A leucine on one helix of the target is ringed by binder side chains, with more hydrophobic surface beside it and an acidic loop beyond. The target is a carrier domain-containing protein from Cytophagales, possibly a single domain of it, and the binder is a nanobody. All structures and binding outcomes here are computed, and none has been measured.

Target sequence: MITHKTNSLRQNIAQLIQQQKGIRTSRILTQSFEQLGFDLVDLIDIILAVEHKFEVTIPDEVPLNSVDDFVSFIKGEGAAAPLAVH

Starting nanobody: QVQLQESGGGLEQPGGSLRLSCATSGVSFYALRVGWYRQAPGKQRELVATFNYDGRIKYADFVEGRFTISRDNAKNTVYLQMNGLRPEDTAVYYCHARGLSSETFRLVSYWGQGTQVTVSS

Modelled complex:
């Protein structure tokens, strides 16, 4: 069970986006990036900030339409236990 | 369609210098990161240097201050100045660009065809 860890991750990403774009976290947590009016430059800024803070590289073709898409990616990467490393 | 064209490779002596260029073209692409990778025969492709949209630069540890990445935004060109060349720097050097497609709003990557760098005593 990682519900508490997921909620903290979601809040951290929302706060990071607020720091980048100046939009309140309550809006970021409830609206898509399209609804927030983000353009491609806004998304690039957010992607770079997330990759830097969480030390990840977001792969090609991952949907990134909302905070929850970032959460799903980072949580899925952290939960990728089936890859057997011997 | 994004196109990447490398140039500037060649044969050098140890301690010599080369300057690689990567010209980018295309109108449906917003670059997040542009950089250089290399692949020696029988080895995996490895990062050499990257230049992020926000100005951050990263070098692989083996660069040891010998290479400098830079860009000229007016020419849509990224450079790799390679000084102090060593035989172990022999590889095909690839330009890599990663960014958002303006058509899909998703991350995509493009690779150049590569330019050969050979360092021999």
């Amino acid at each position: 069970m990682i519900t508490h860890k997921t909620n903290s991750l979601r809040q951290n990403i929302a706060q990071l986006i607020q720091q980048q774009k100046g939009i309140r976290t309550s809006r970021i947590l409830t609206q898509s990036f399209e609804q927030l009016g983000f353009d491609l430059v806004d998304l690039i800024d957010i992607i770079l900030a997330v990759e830097h803070k969480f030390e990840v590289t977001i792969p090609d073709e991952v949907p990134l339409n909302s905070v929850d898409d970032f959460v799903s990616f980072i949580k899925g990467e952290g939960a990728a236990a089936p890859l057997a490393v011997h | 369609q994004v196109q990447l064209q490398e140039s500037g490779g060649g044969l050098e002596q140890p301690g010599g210098s080369l300057r690689l260029s990567c010209a980018t073209s295309g109108v449906s692409f917003y670059a997040l990161r542009v950089g250089w990778y290399r692949q020696a025969p029988g080895k995996q492709r490895e990062l050499v240097a990257t230049f992020n949209y926000d100005g951050r630069i990263k070098y692989a540890d083996f660069v040891e201050g010998r290479f400098t990445i830079s860009r000229d935004n007016a020419k849509n060109t990224v450079y790799l100045q390679m000084n102090g060349l060593r035989p172990e720097d022999t590889a095909v050097y690839y330009c890599h660009a990663r960014g958002l497609s303006s058509e899909t709003f998703r991350l995509v990557s493009y690779w150049g065809q590569g330019t050969q760098v050979t360092v021999s005593s």

Numbering runs sequentially along each chain, with no antibody scheme. That leucine is the target's L48, and its hydrophobic neighbours are L40, L43, I44 and I47. The acidic loop carries the target's D60 and E61. Every mutation is in the nanobody and is made on the best design so far.

The first design is Y53R, in CDR2, where the tyrosine rests against the target's I44 and L48. The predicted affinity improves. Arginine keeps both contacts and adds a salt bridge to the target's D45, while the binder's R106 gains contact with the target's P63. A long chain with a charged tip probably suits this border between hydrophobic and acidic surface. Y53R is carried forward.

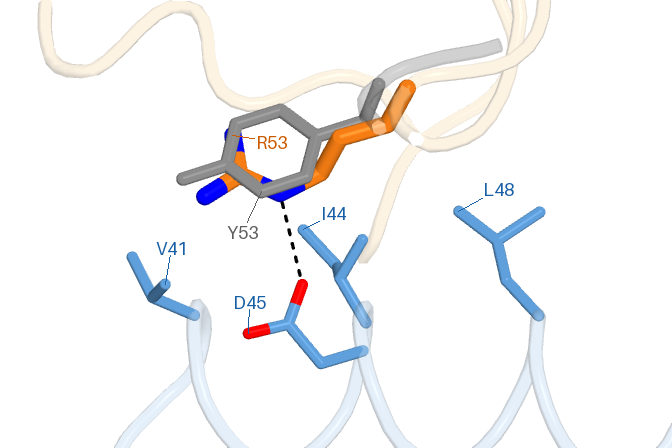
Y53R beside target V41, I44, D45 and L48, with the old side chain gray, the new one orange and target residues blue. Only one of the repeated predictions is pictured each time, with dashes for its possible hydrogen bonds; a bond that most other predictions lack is treated as absent in the text.

Next come R53V and L100I. R53 holds the new salt bridge, and L100, in CDR3, lies against the target's L40, L43, I44 and I47. This design is predicted to bind more loosely than the best so far. Isoleucine keeps the same partners, but valine loses the bridge and only grazes the helix. That makes position 53 the likelier cause, though neither mutation is tested alone.

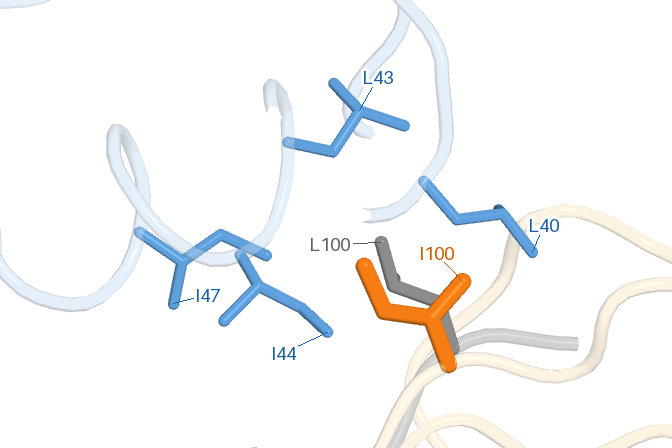
L100I among target L40, L43, I44 and I47.

Y30N changes a CDR1 tyrosine that now leans on the target's V41. In the model, the variant binds more weakly. Asparagine scarcely reaches V41 and I44, suggesting that a small polar group cannot replace the ring's hydrophobic contact.

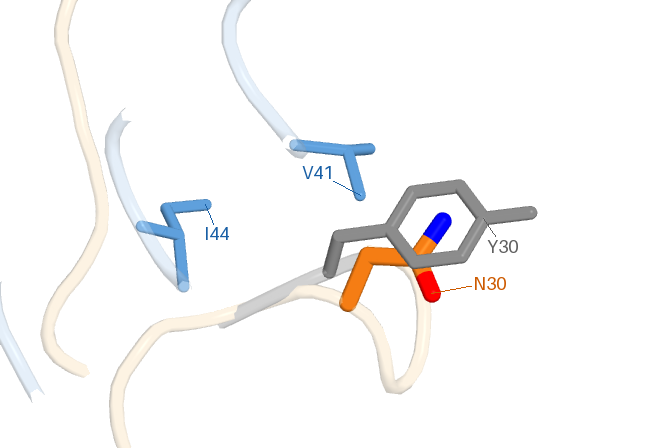
Y30N near target V41 and I44.

Another design pairs Y30N with R106Q. In CDR3, R106 hydrogen-bonds to the backbone of the target's E61 and lies along E61, V62 and P63. The predicted outcome is a loss of binding. Glutamine keeps the E61 contacts but gives up V62 and P63, and N30 again makes little contact. Since Y30N is unfavorable alone, the cost of R106Q is uncertain.

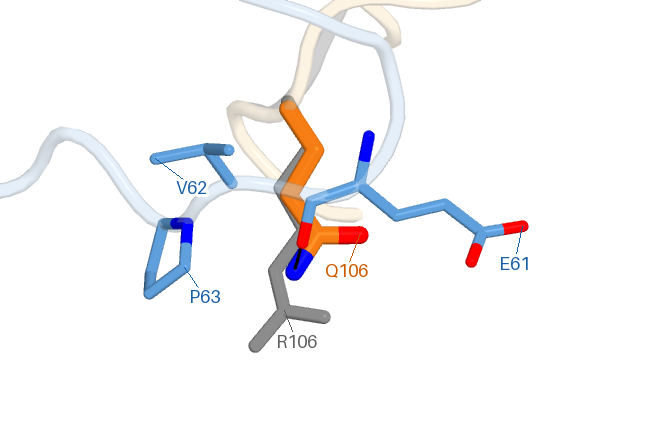
R106Q alongside target E61, V62 and P63.

V108T and S109G alter the end of CDR3. V108 brushes the target's D60 and E61, while S109 hydrogen-bonds to D60 through both backbone and side chain. The computed affinity declines. Threonine gains a hydrogen bond to E61, but glycine retains only the backbone bond to D60. The missing hydroxyl, or glycine's flexibility, may outweigh the new bond.

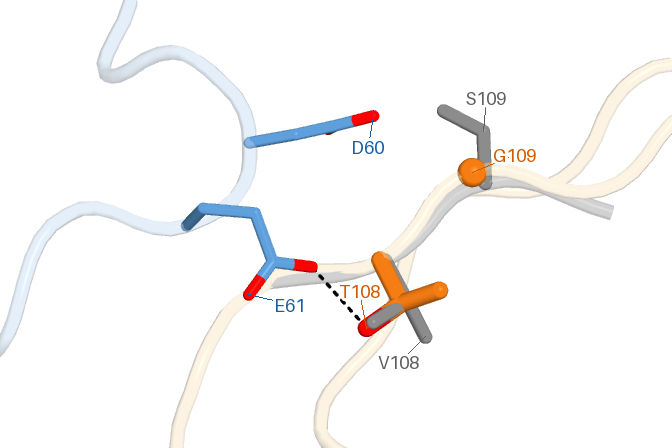
S109G and V108T beside target D60 and E61.

L32N, R98Y and R106W arrive together. L32, in CDR1, covers the target's I44, I47 and L48. R98, in CDR3, bonds to the target's I58 backbone and pairs with D60, and R106 lines the same loop. Predicted binding is far looser than for the best design so far. No reliable pose emerges, so contacts cannot explain the result, although removing a hydrophobic anchor and a salt bridge at once is plausibly costly.

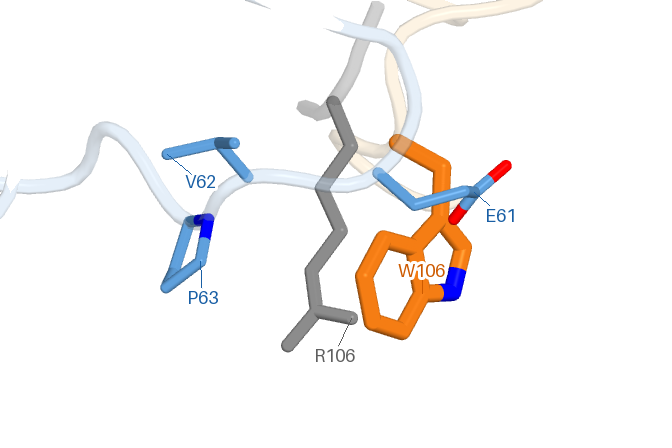
R106W laid onto the earlier design's pose, with target E61, V62 and P63.

D54T and S102F change a CDR2 aspartate touching the target's L48 and a CDR3 serine just within reach of the target's L40. All told, the variant is predicted to bind much more weakly. Threonine largely withdraws from L48, while phenylalanine settles against L40 and the binder's L107 gains the target's L64. These contacts do not account for so large a drop.

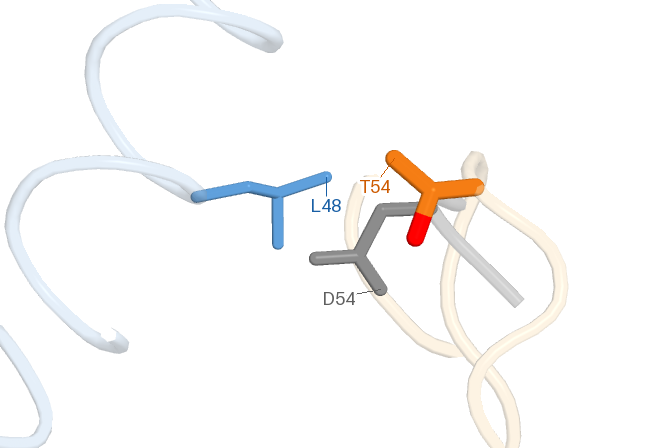
D54T next to target L48.

The next design combines Y30N, R98K and F105Y. Y30 touches the target's V41, R98 holds its I58 and D60, and F105, in CDR3, sits on its L40 and L43. The computed outcome is a gain in binding. N30 again makes little contact, and lysine preserves both of arginine's interactions. Y105 now meets the target's E34, L43 and N65 and forms a backbone-to-backbone hydrogen bond with L64, which the binder's L107 also touches.

Tyrosine's hydroxyl may favor this more polar setting, making F105Y an attractive explanation, but no design isolates it. All three mutations are carried forward, including Y30N, which was unfavorable alone.

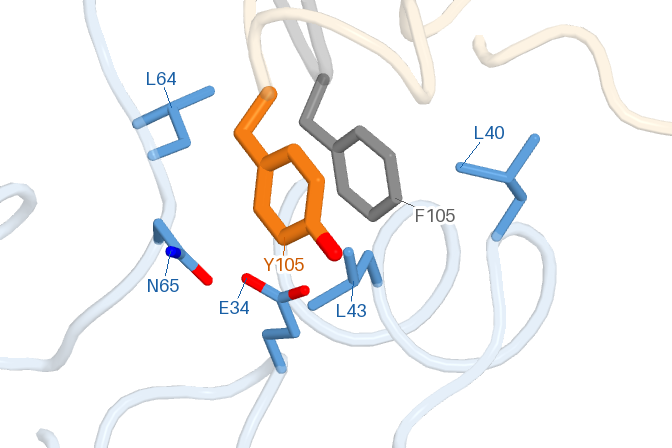
F105Y among target E34, L40, L43, L64 and N65.

L32M, H96L and Y105L follow. L32 covers the target's I44, I47 and L48, H96 in CDR3 has no lasting target contact, and Y105 makes the contacts just described. The predicted affinity declines sharply. The nanobody cannot be placed with confidence, leaving the cause open. A residue such as H96 could matter by shaping the loop even without touching the target.

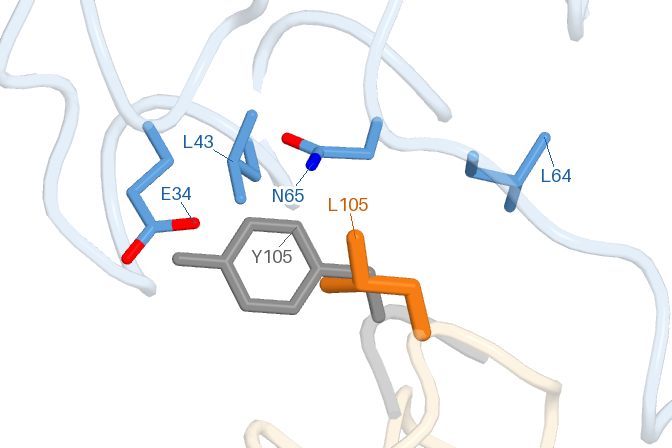
Y105L laid onto the earlier design's pose, with target E34, L43, L64 and N65.

L100F, R106G and L107F all fall in CDR3. L100 sits on the hydrophobic helix and R106 on the acidic loop, while L107 touches the target's I47, I58 and L64 and pairs backbones with E61. This design is expected to bind far more loosely than the best so far. F100 keeps only the target's L40, and G106 makes no stable contact. F107 retains its backbone bond but shifts onto the target's L40, I44 and I47. The rings may be too bulky to sit where the leucines did, and glycine may loosen the loop.

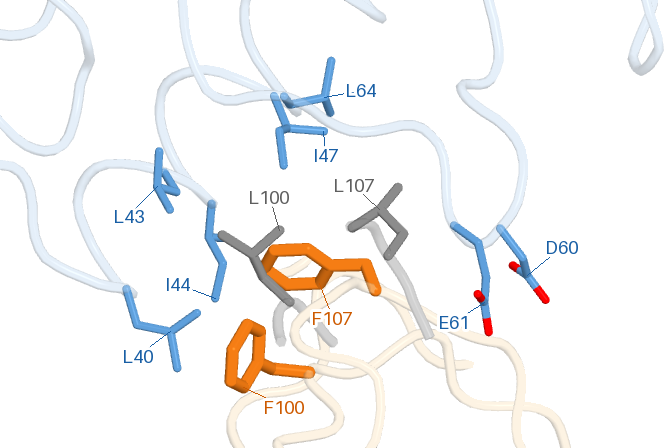
L107F and L100F with target L40, L43, I44, I47, D60, E61 and L64.

Y105G and L107F replace two residues that both contact the target's L64. In the model, the variant binds much more weakly. There is no trustworthy pose to inspect, but removing one ring and adding another nearby could disturb how CDR3 fits between helix and loop.

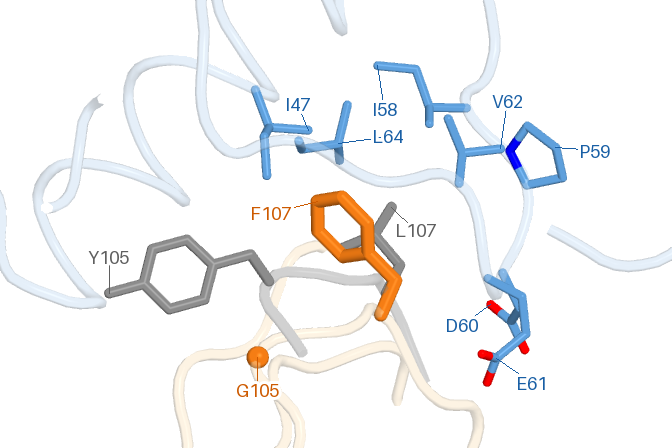
L107F and Y105G laid onto the earlier design's pose, with target I47, I58, P59, D60, E61, V62 and L64.

Another design brings K98I, S102D and L107F. K98 pairs with the target's D60, S102 now rests on its L40, and L107 spans helix and loop. The predicted outcome is a large loss of binding, again without a dependable pose. Removing a positive charge and adding a negative one probably suits this acidic site poorly. L107F recurs in these heavy losses, but always alongside other mutations.

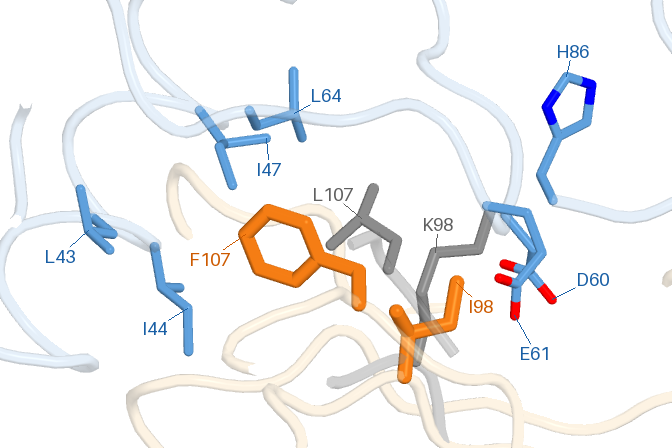
L107F and K98I laid onto the earlier design's pose, with target L43, I44, I47, D60, E61, L64 and H86.

N52D and S102V change a CDR2 asparagine against the target's L48 and the serine against its L40. The modelled affinity improves. Both new residues keep the same partners, so the contacts offer no clear explanation. Valine may be a better hydrophobic match for L40, though the gain belongs to the pair, and the design with the larger phenylalanine there fared poorly. Both mutations are carried forward.

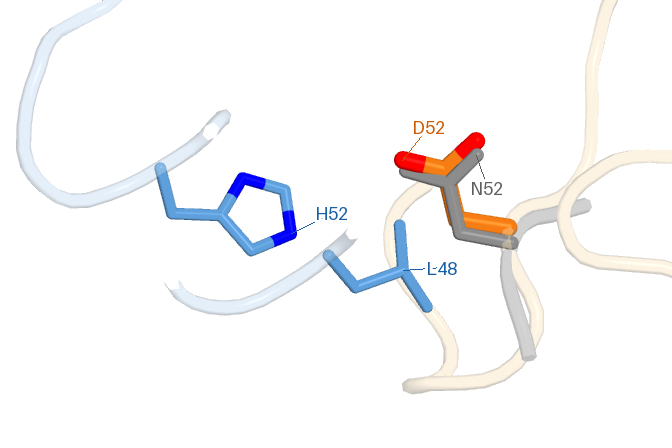
The binder's N52D near target L48 and H52.

D54H replaces the other CDR2 aspartate touching the target's L48. Predicted binding is about level with the best design so far. Histidine keeps L48 and adds a hydrogen bond to the target's D45, but the binder's R56 loses its bond to the target's H52. The two changes may cancel, and D54 is retained.

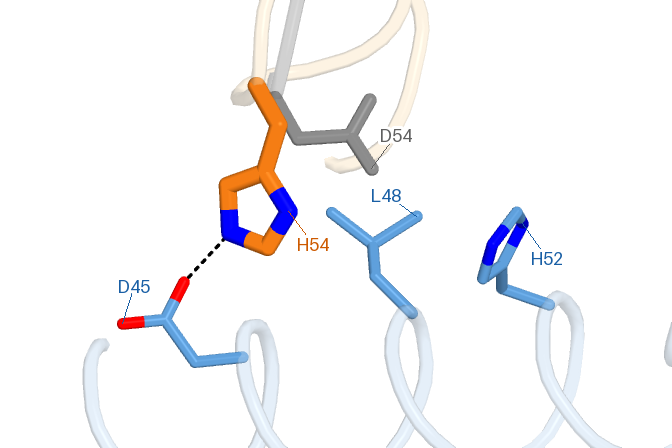
D54H with target D45, L48 and H52.

Y105V replaces the tyrosine lying against the target's E34, L43 and N65. The variant is predicted to bind more weakly. Valine keeps the backbone bond to the target's L64 and touches that residue, but the ring's contacts vanish, and the binder's L107 loses L64. Backbone pairing alone seems insufficient here, with the ring's reach adding something of its own.

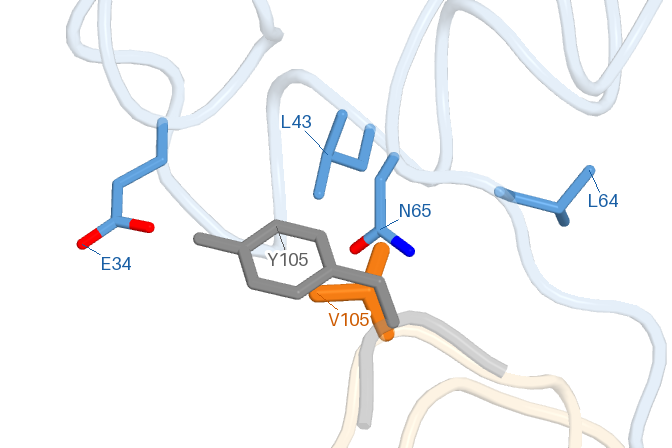
Y105V among target E34, L43, L64 and N65.

S28L, L32H and R106Q span CDR1 and CDR3. S28 has no consistent target contact, L32 rests on the target's I47 and L48, and R106 follows its E61, V62 and P63. The computed outcome is a large loss of binding. With no reliable pose, the cause is uncertain, though a polar histidine may sit badly on the hydrophobic helix.

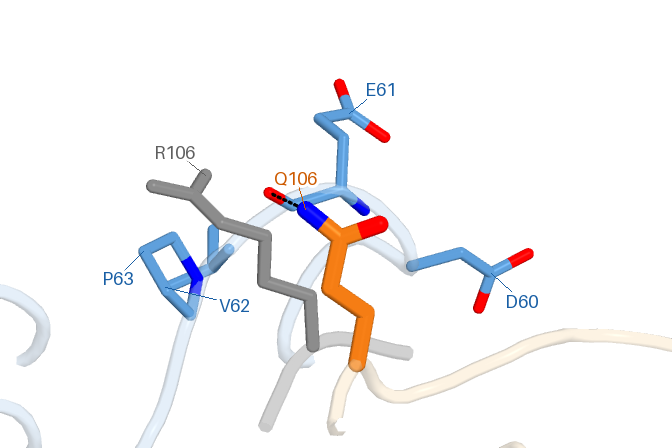
R106Q with target D60, E61, V62 and P63.

The best design overall carries Y30N, N52D, Y53R, R98K, S102V and F105Y. It is predicted to bind far better than the starting nanobody, and its interface is modelled with confidence.

Final nanobody: QVQLQESGGGLEQPGGSLRLSCATSGVSFNALRVGWYRQAPGKQRELVATFDRDGRIKYADFVEGRFTISRDNAKNTVYLQMNGLRPEDTAVYYCHAKGLSVETYRLVSYWGQGTQVTVSS

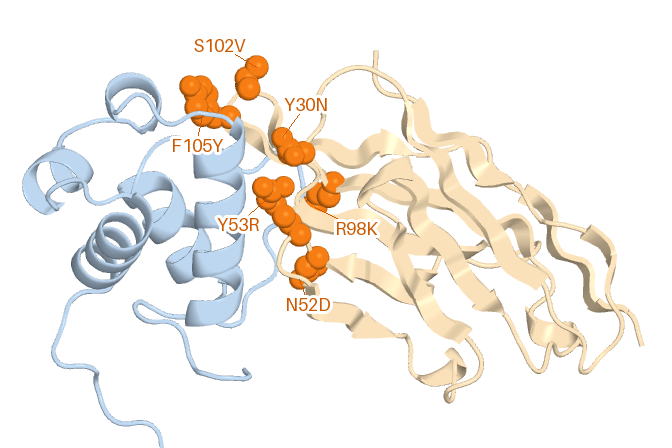
The final complex, with the target pale blue, the binder pale orange and side chains that differ from the start as orange spheres.

Against this target, the predictions favor aliphatic side chains over the hydrophobic helix: leucines at binder positions 32, 100 and 107, with valine at 102. Around them they favor positive charges facing the target's acids, with R53 meeting D45, R33 meeting E51, and lysine or arginine at 98 meeting D60. Along the target's loop, the preferred binder pairs backbones through positions 105 and 107 and keeps tyrosine at 105, arginine at 106 and serine at 109.

The predictions argue most directly against shrinking the binder's Y105, and against Y30N on its own. Polar residues at 32, phenylalanine at 100, 102 or 107, new glycines in CDR3 and loss of the positive charge at 53 or 98 also look worth avoiding, though that evidence comes largely from combined mutations.